The target was the autoinducer-binding protein from Hyphomicrobiales: MSSNKLRDSLNHTIRFIHDLDRARNLKDISTQVLRHLSQIGAEHVIATSIPRLGTTGRQQLSHVLFQDIPQEWISRYSTRGYAFVDPTIRRMMSGTAPFYWNELDPDIKDDPAARRVMEEAGEFNLKTGFSSSLLTLDGQSVAFSLSGRQLSNDPEMRGMLTLIASYAIGRAIALNQEATTSEQGKMVSLSAREREALQWASEGKADWEIGEVMNISEHGADKHLRSVRSKLGASNRTHAVAEAIRRGLIA

The starting nanobody, numbered sequentially like the target, was: EVQLVESGGGLVQAGGSLRLSCAASGFTSSEYIMGWYRQAPGKQRVVVASINTDGAALYSNSVKGRFTISRDNAKNTVYLQMNSLKPEDTAVYYCAKLKQGYYQPFSDDAPYWGQGTQVTVSS

Computed backbone of the complex, before any changes:
């Protein structure tokens, strides 16, 4: 990559990061990805978790992080079970290297069902694309696909597209965590005394010890901690401490 | 009304074979993803095999190479041919009408189930 191309790519990436940090919701993420990549032909994007083989059942809900895919295509794909034969998710489940969709041609030349999925996607302007699978810190794999009628397939852009995918996924996870924490925090209001008692309990103090440090009776400390357990829906003190830390109510 | 009726279960010795049938009514099964699930005693119900509208099939690793899912669209019926049966295959087997998400070959929401048929494999 020439020096001018490196500088331009770095500046573009910095602008993208800035705009994603200001994203307020998951739709903003897909909008910003497509806006920044429209010049290379990006029209559609999806990021969704990749299921582990053999771990299925009714406990799995929608795992879509963000998407901008025509609804009619999603409906057809889902109803007809195209995930069974879709060569993009098949490749992502068997490997981790990013790829442009034209790199699938040798893999599917003798697979009419896989070719049909790709051809029908093209009817919805998902004719060309780029896909990557990414491992999150909690060990979950996420599929990312970017597509359009004429998406650029420049090999030098693989690194940039992989970084964009990684950052967009990370931002989406962070937004989901912020929303979950905010909803839980809005439903729970701990008094100053309740928070103080819980902080001491998290440090391993018994009710009489908490009473001593707070200048209240052992009964008063117990009363505060029962109130905390009730407000957090916790079955015991240890559960209440863990829940409060997870919700950011105490350190 | 959607109905799924499983049959063909029974007692079989290890190494034997069984063929399960799922008669569908109230909908045209060839227009949907269909599947077989099983629930061993004390365990959760898990997918065994599924088949899409074009006839492509997916199998769990524990049954791949031994079980075959198929359908007869004229009879509105889905089958599970089970060969080389093992005691670990002992379970209630359920037929299901399935839905899938984008990029989710094994992450199904299965809103309709049959009553199930018992398969017992003795050593």
């Amino acid at each position: 990559m020439s020096s001018n191309k490196l500088r331009d790519s770095l500046n573009h990436t910095i602008r993208f990061i800035h705009d994603l940090d200001r994203a307020r919701n998951l739709k903003d993420i897909s909008t910003q990805v497509l806006r920044h990549l429209s010049q290379i032909g990006a029209e559609h994007v999806i990021a969704t978790s990749i299921p582990r083989l053999g771990t299925t059942g009714r406990q799995q809900l929608s795992h879509v992080l963000f998407q901008d895919i025509p609804q009619e295509w999603i409906s057809r794909y889902s109803t007809r079970g195209y995930a069974f034969v879709d060569p993009t998710i098949r490749r992502m489940m068997s490997g981790t290297a990013p790829f442009y969709w034209n790199e699938l041609d040798p893999d599917i030349k003798d697979d009419p069902a896989a070719r049909r999925v790709m051809e029908e996607a093209g009817e919805f302007n998902l004719k060309t694309g780029f896909s990557s699978s990414l491992l999150t810190l909690d060990g979950q794999s996420v599929a990312f696909s970017l597509s359009g009628r004429q998406l650029s397939n420049d090999p030098e852009m693989r690194g940039m597209l992989t970084l964009i995918a990684s950052y967009a996924i990370g931002r989406a996870i962070a937004l989901n965590q912020e929303a979950t924490t905010s909803e839980q925090g809005k439903m729970v209001s701990l008094s100053a005394r309740e928070r103080e008692a819980l902080q001491w309990a998290s440090e391993g103090k018994a009710d009489w010890e908490i009473g001593e440090v707070m200048n209240i009776s052992e009964h008063g400390a117990d009363k505060h901690l029962r109130s905390v357990r009730s407000k957090l829906g916790a079955s015991n003190r240890t559960h209440a401490v863990a829940e409060a830390i997870r919700r950011g109510l105490i350190a | 009304e959607v109905q799924l009726v499983e049959s063909g279960g029974g007692l079989v010795q290890a190494g034997g074979s069984l063929r399960l049938s799922c008669a569908a009514s109230g909908f045209t099964s060839s227009e949907y993803i269909m599947g077989w699930y099983r629930q061993a005693p004390g365990k959760q119900r898990v997918v065994v095999a599924s088949i899409n509208t074009d006839g492509a099939a997916l199998y769990s690793n524990s049954v791949k190479g031994r079980f075959t899912i198929s359908r007869d669209n004229a009879k509105n019926t889905v089958y599970l041919q089970m060969n080389s049966l093992k005691p670990e295959d002992t379970a209630v087997y359920y037929c299901a009408k399935l839905k899938q998400g984008y990029y989710q070959p094994f992450s199904d929401d299965a809103p309709y189930w049959g009553q199930g048929t018992q398969v017992t494999v003795s050593s």

All structures and effects on binding described here were computed, and none was tested by experiment.

The first step, Ile33Val in the binder's CDR1, was predicted to impair binding. Isoleucine had rested against target Arg80, Gly81 and Phe84, whereas valine, one carbon shorter, reached only Phe84. A new contact between binder Pro105 and that ring apparently did not compensate, and the starting design remained the running best.

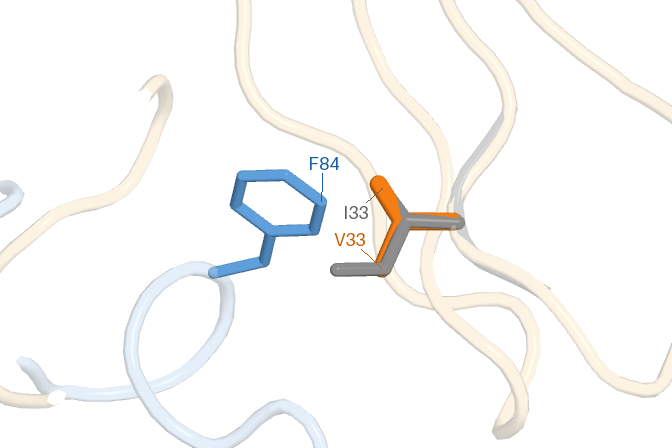
Ile33Val beside target Phe84, with the old binder laid onto the new pose, the old side chain gray, the new one orange and the target blue. Dashes in these pictures mark polar contacts in a single prediction; the text follows the consensus of the predictions, so the two can differ.

Asn52Val, in CDR2, was far less likely to bind, by the model. Asparagine had hydrogen-bonded to the backbone of target Gly81 and lain against Phe84. Valine's side chain cannot form such a bond, which may explain why the variant could not be placed reliably.

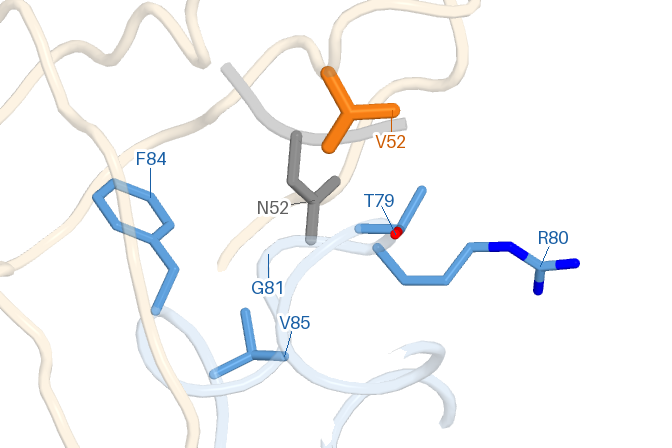
Asn52Val with target Arg80, Gly81 and Phe84.

Ala57Val, also in CDR2, was predicted to destabilize the complex greatly. Alanine had only grazed target Phe84, and the variant's placement was uncertain. The position may lack room for a branched side chain, although so faint a contact explained little.

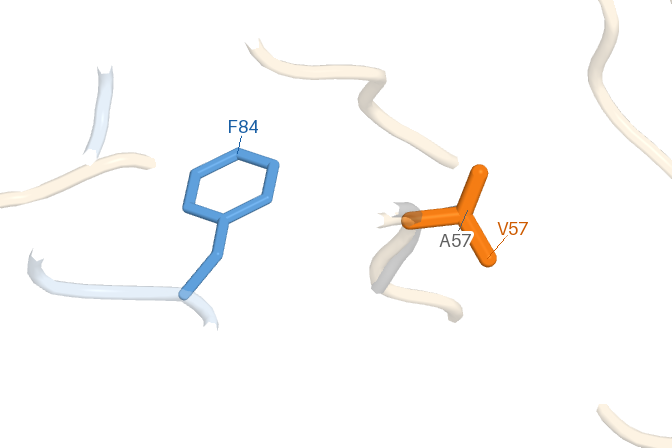
Ala57Val laid onto the earlier pose, near target Phe84.

In CDR3, Phe106Tyr was far inferior by the score. Phenylalanine had made no persistent contact with the target, yet adding a hydroxyl left no dependable model of the complex. The contacts did not account for this.

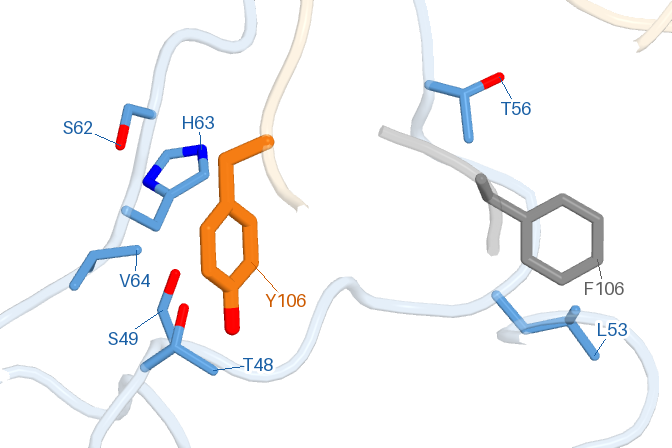
Phe106Tyr laid onto the earlier pose, near target Leu53, Thr56 and His63.

With Asn52Met, the nanobody was predicted to bind much more weakly. Methionine is flexible and unbranched, but like valine it gave no trustworthy arrangement. Loss of the amide that had bonded to the backbone of target Gly81 was a plausible common cause.

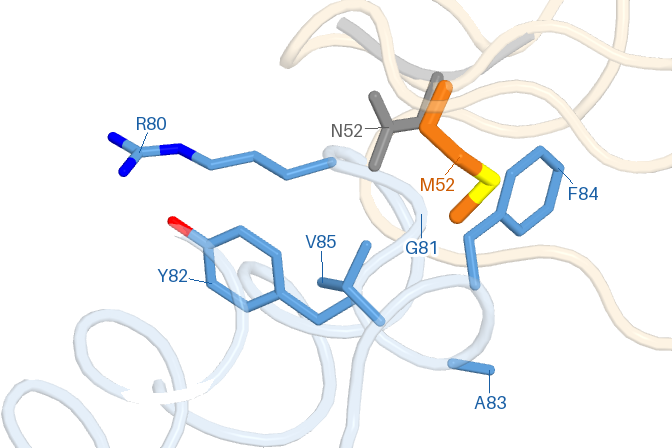
Asn52Met overlaid on the earlier pose, with target Gly81 and Phe84.

Asn52Gln was predicted to impair binding severely. Glutamine retained the amide but carried it one methylene farther out, and the binder's position was again unresolved. Together, the substitutions here suggested that the site at target Gly81 and Phe84 required both the polarity and the short reach of asparagine.

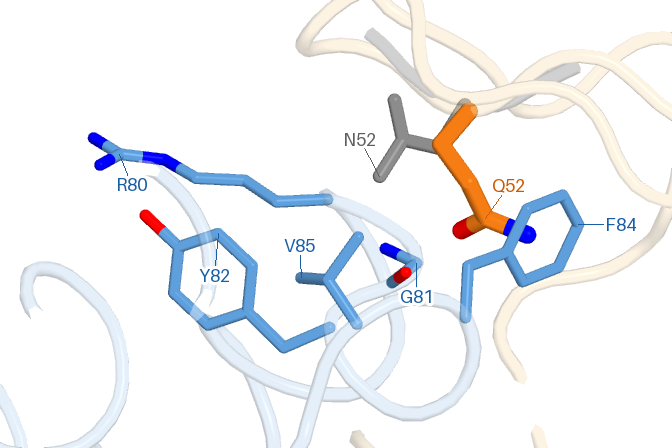
Asn52Gln overlaid on the earlier pose, with target Gly81 and Phe84.

Ser107Trp+Asp108Tyr, in CDR3, made the design much less likely to bind, by the model. Binder Ser107 had lacked a steady partner, and Asp108 had merely brushed target Arg58. The variant found no convincing orientation, perhaps because the bulky rings disturbed the loop, but neither substitution could be blamed separately.

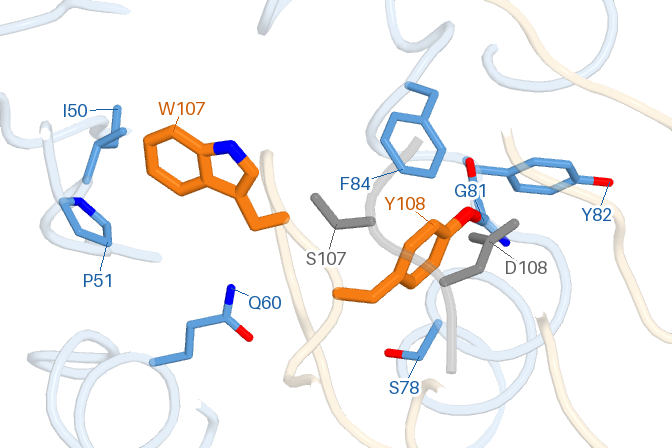
Ser107Trp+Asp108Tyr with target residues including Ile50, Pro51 and Gln60.

Pro111Asp, near the end of CDR3, was predicted to improve binding and became the running best. Neither residue engaged the target consistently, so the contacts offered no explanation. Removing proline's backbone constraint may have let the loop settle more favorably.

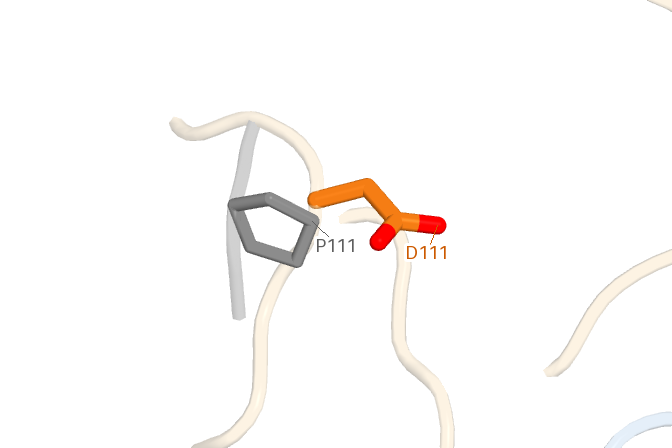
Pro111Asp, with no target residue close enough to draw.

Against this new running best, Asp54Ala in CDR2 was far inferior by the score. Aspartate had formed a salt bridge with target Arg116, which a methyl group cannot replace. The variant had no reliable placement, suggesting that the charge pair helped to locate CDR2.

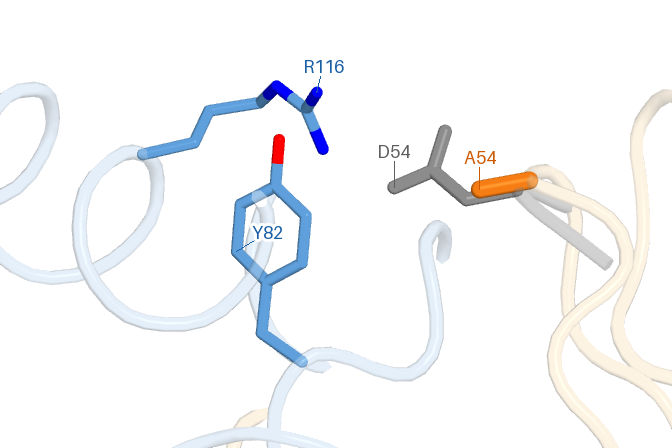
Asp54Ala laid onto the earlier pose, with target Tyr82 and Arg116.

Gln104Tyr, in CDR3, was predicted to destabilize the complex markedly. Glutamine had hydrogen-bonded to target Thr48 and the backbone of Ser49, while tyrosine instead leaned on target Ile50, Pro51 and His63. A rigid ring probably fitted beside this strand less well than a slender, polar side chain.

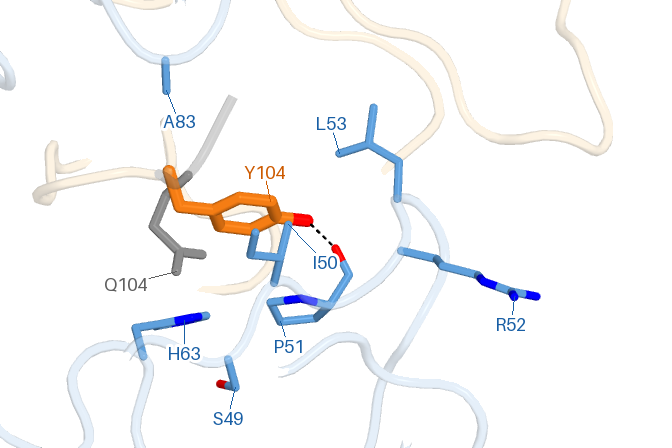
Gln104Tyr with target Ser49, Ile50, Pro51 and His63.

The design with Ile33Val+Asp109Lys was predicted to bind more tightly, and both substitutions were carried forward. Valine kept the contact with target Phe84 but lost Gly81. In CDR3, lysine reached target Leu61, where aspartate had lacked a lasting partner, and binder Tyr103 lost its hydrogen bond to target Thr88. Since valine alone had been unfavorable earlier, lysine's long aliphatic chain may have helped, but it was never tried alone and the background had changed.

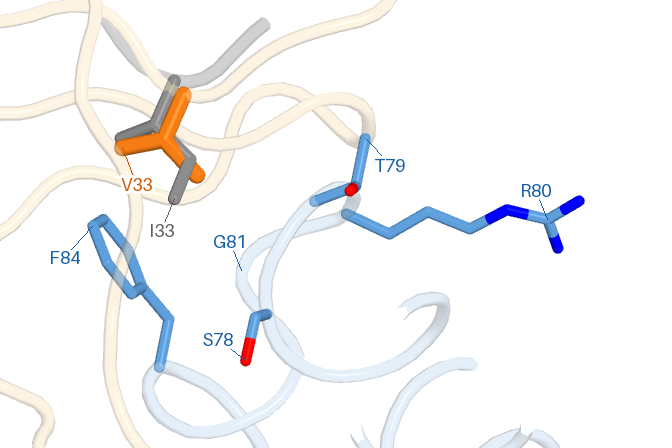
The Ile33Val substitution of the pair, with target Arg80, Gly81 and Phe84.

Leu58Phe, in CDR2, was far less likely to bind, by the model. Leucine had nestled against target Phe84, and the variant yielded no credible complex. With binder Val33, Ser50 and Asn52 also gathered around that ring, a larger, flat side chain may have crowded the site.

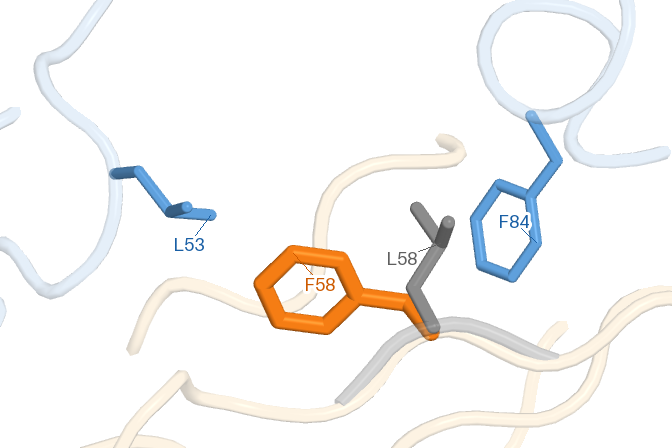
Leu58Phe laid onto the earlier pose, with target Leu53 and Phe84.

Thr28Ser, in CDR1, left predicted binding essentially unchanged and was not retained. Neither residue held a contact with the target, consistent with a methyl group mattering little there.

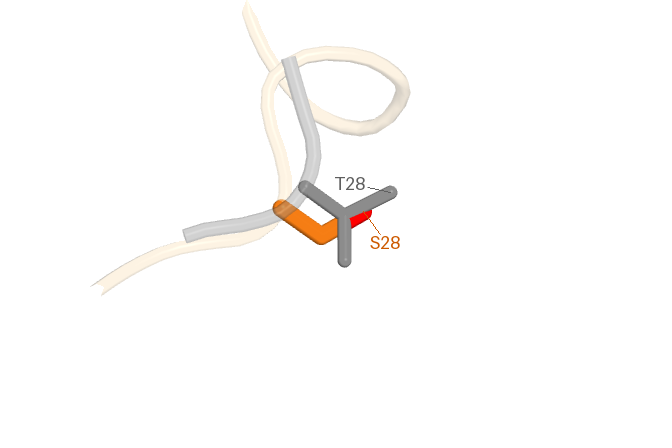
Thr28Ser, with no target residue close enough to draw.

Thr53Phe, in CDR2, was predicted to impair binding greatly. Phenylalanine still touched target Arg80 and added Tyr82, but threonine's hydrogen bond to the Arg80 backbone disappeared. Binder Asp54 also lost its salt bridge to target Arg116, and binder Val33 its contact with target Phe84, although binder Tyr103 regained its bond to target Thr88. The ring seemed to have gained surface at the cost of displacing its neighbors.

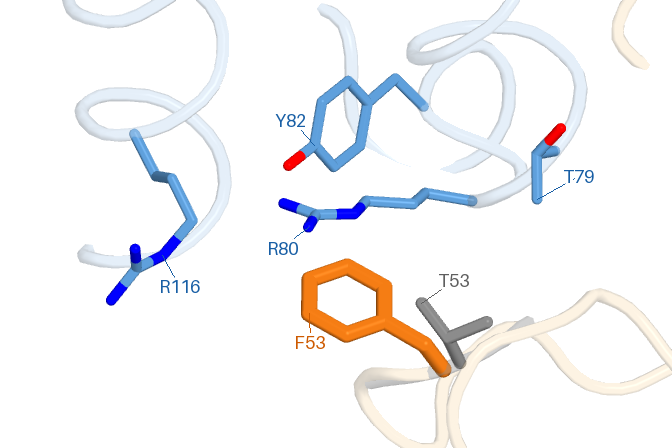
Thr53Phe with target Arg80, Tyr82 and Arg116.

Much weaker binding was predicted for Tyr102Ser, in CDR3. Tyrosine had sat among target Ile46, Trp73 and Tyr77 and hydrogen-bonded to Trp73. Serine was presumably too short to fill this largely hydrophobic space between strand and helix, and the variant's orientation was left in doubt.

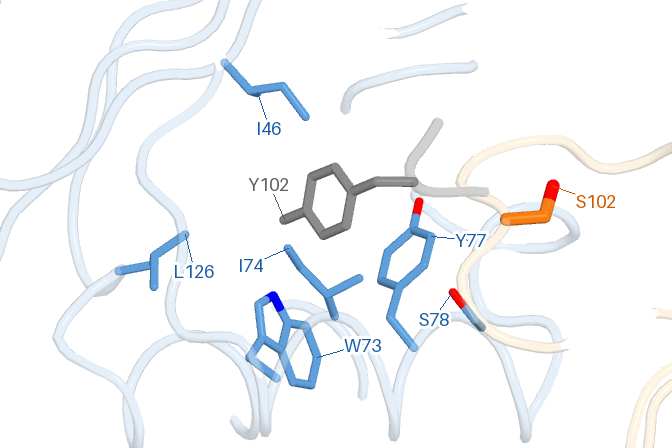
Tyr102Ser laid onto the earlier pose, with target Ile46, Trp73 and Tyr77.

Leu98Pro, at the start of CDR3, was superior by the score and became the running best. Neither residue had a steady target partner, and binder Gln104 lost its hydrogen bonds to target Thr48 and Ser49, so those bonds appeared dispensable here. Proline may have stiffened the loop in a useful shape, but the contacts did not explain the gain.

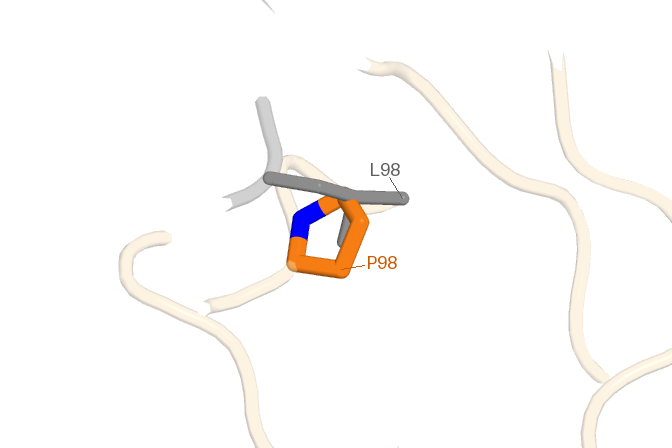
Leu98Pro, with no target residue close enough to draw.

Tyr102Trp was inferior by the score and was set aside. Tryptophan preserved the contacts with target Ile46, Trp73, Ile74 and Tyr77 and a hydrogen bond from its own backbone to His63. It added target Thr48 and Ile69 but lost the hydrogen bond to Trp73. Next door, binder Tyr103 gained contact with target Tyr77 and a bond to Thr88 while losing its close packing against Ser145. A large aromatic thus seemed a partial substitute, lacking tyrosine's well-placed hydroxyl.

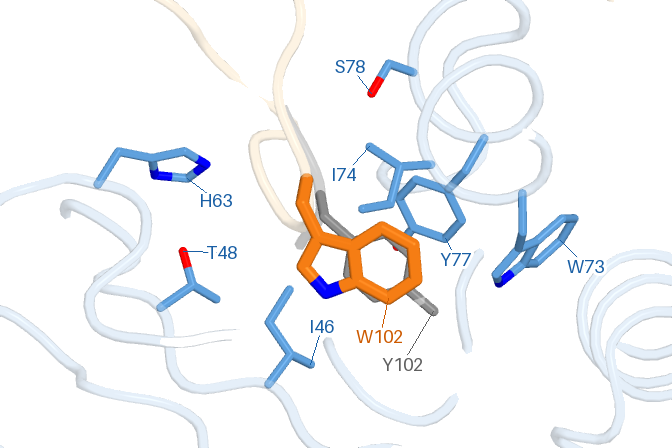
Tyr102Trp with target Ile46, Thr48, His63, Trp73 and Tyr77.

The best design overall carried Ile33Val+Leu98Pro+Asp109Lys+Pro111Asp and was far superior to the start by the score, with a confidently modeled interface. Its sequence was: EVQLVESGGGLVQAGGSLRLSCAASGFTSSEYVMGWYRQAPGKQRVVVASINTDGAALYSNSVKGRFTISRDNAKNTVYLQMNSLKPEDTAVYYCAKPKQGYYQPFSDKADYWGQGTQVTVSS

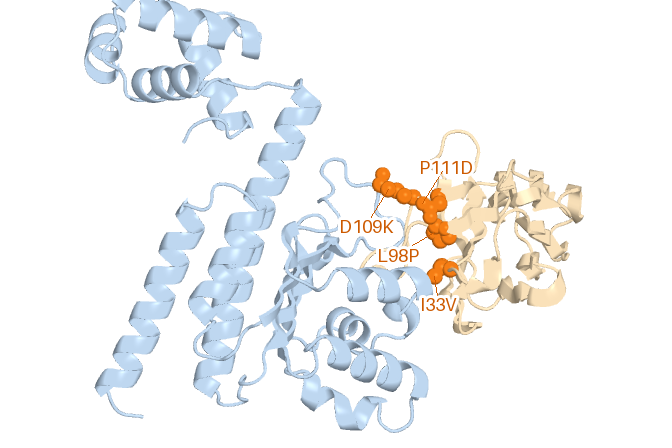
The final complex, with the target pale blue, the binder pale orange and the side chains that differ from the start as orange spheres.

The predictions favored a binder that engaged two regions of this target. Around target Arg80, Gly81 and Phe84, they preferred compact side chains: binder Asn52 and Thr53 for hydrogen bonds to the backbone, an acidic Asp54 opposite target Arg116, and binder Val33, Ser50 and Leu58 around the Phe84 ring. In the second region, they favored tyrosines combining hydrophobic contact with hydrogen bonding. Binder Tyr102 lay among target Ile46, Trp73, Ile74 and Tyr77, while binder Tyr103, which was never varied, met target Ile89, Met92 and Ala143 and bonded to Ser145.

On the binder, the predictions disfavored added bulk at positions 53, 57, 58, 104 and 106, paired aromatics at 107 and 108, and every replacement tried for Asn52, Asp54 or Tyr102. They favored keeping those anchors intact and flanking them in CDR3 with Pro98, Asp111 and, in company with Val33 in CDR1, Lys109.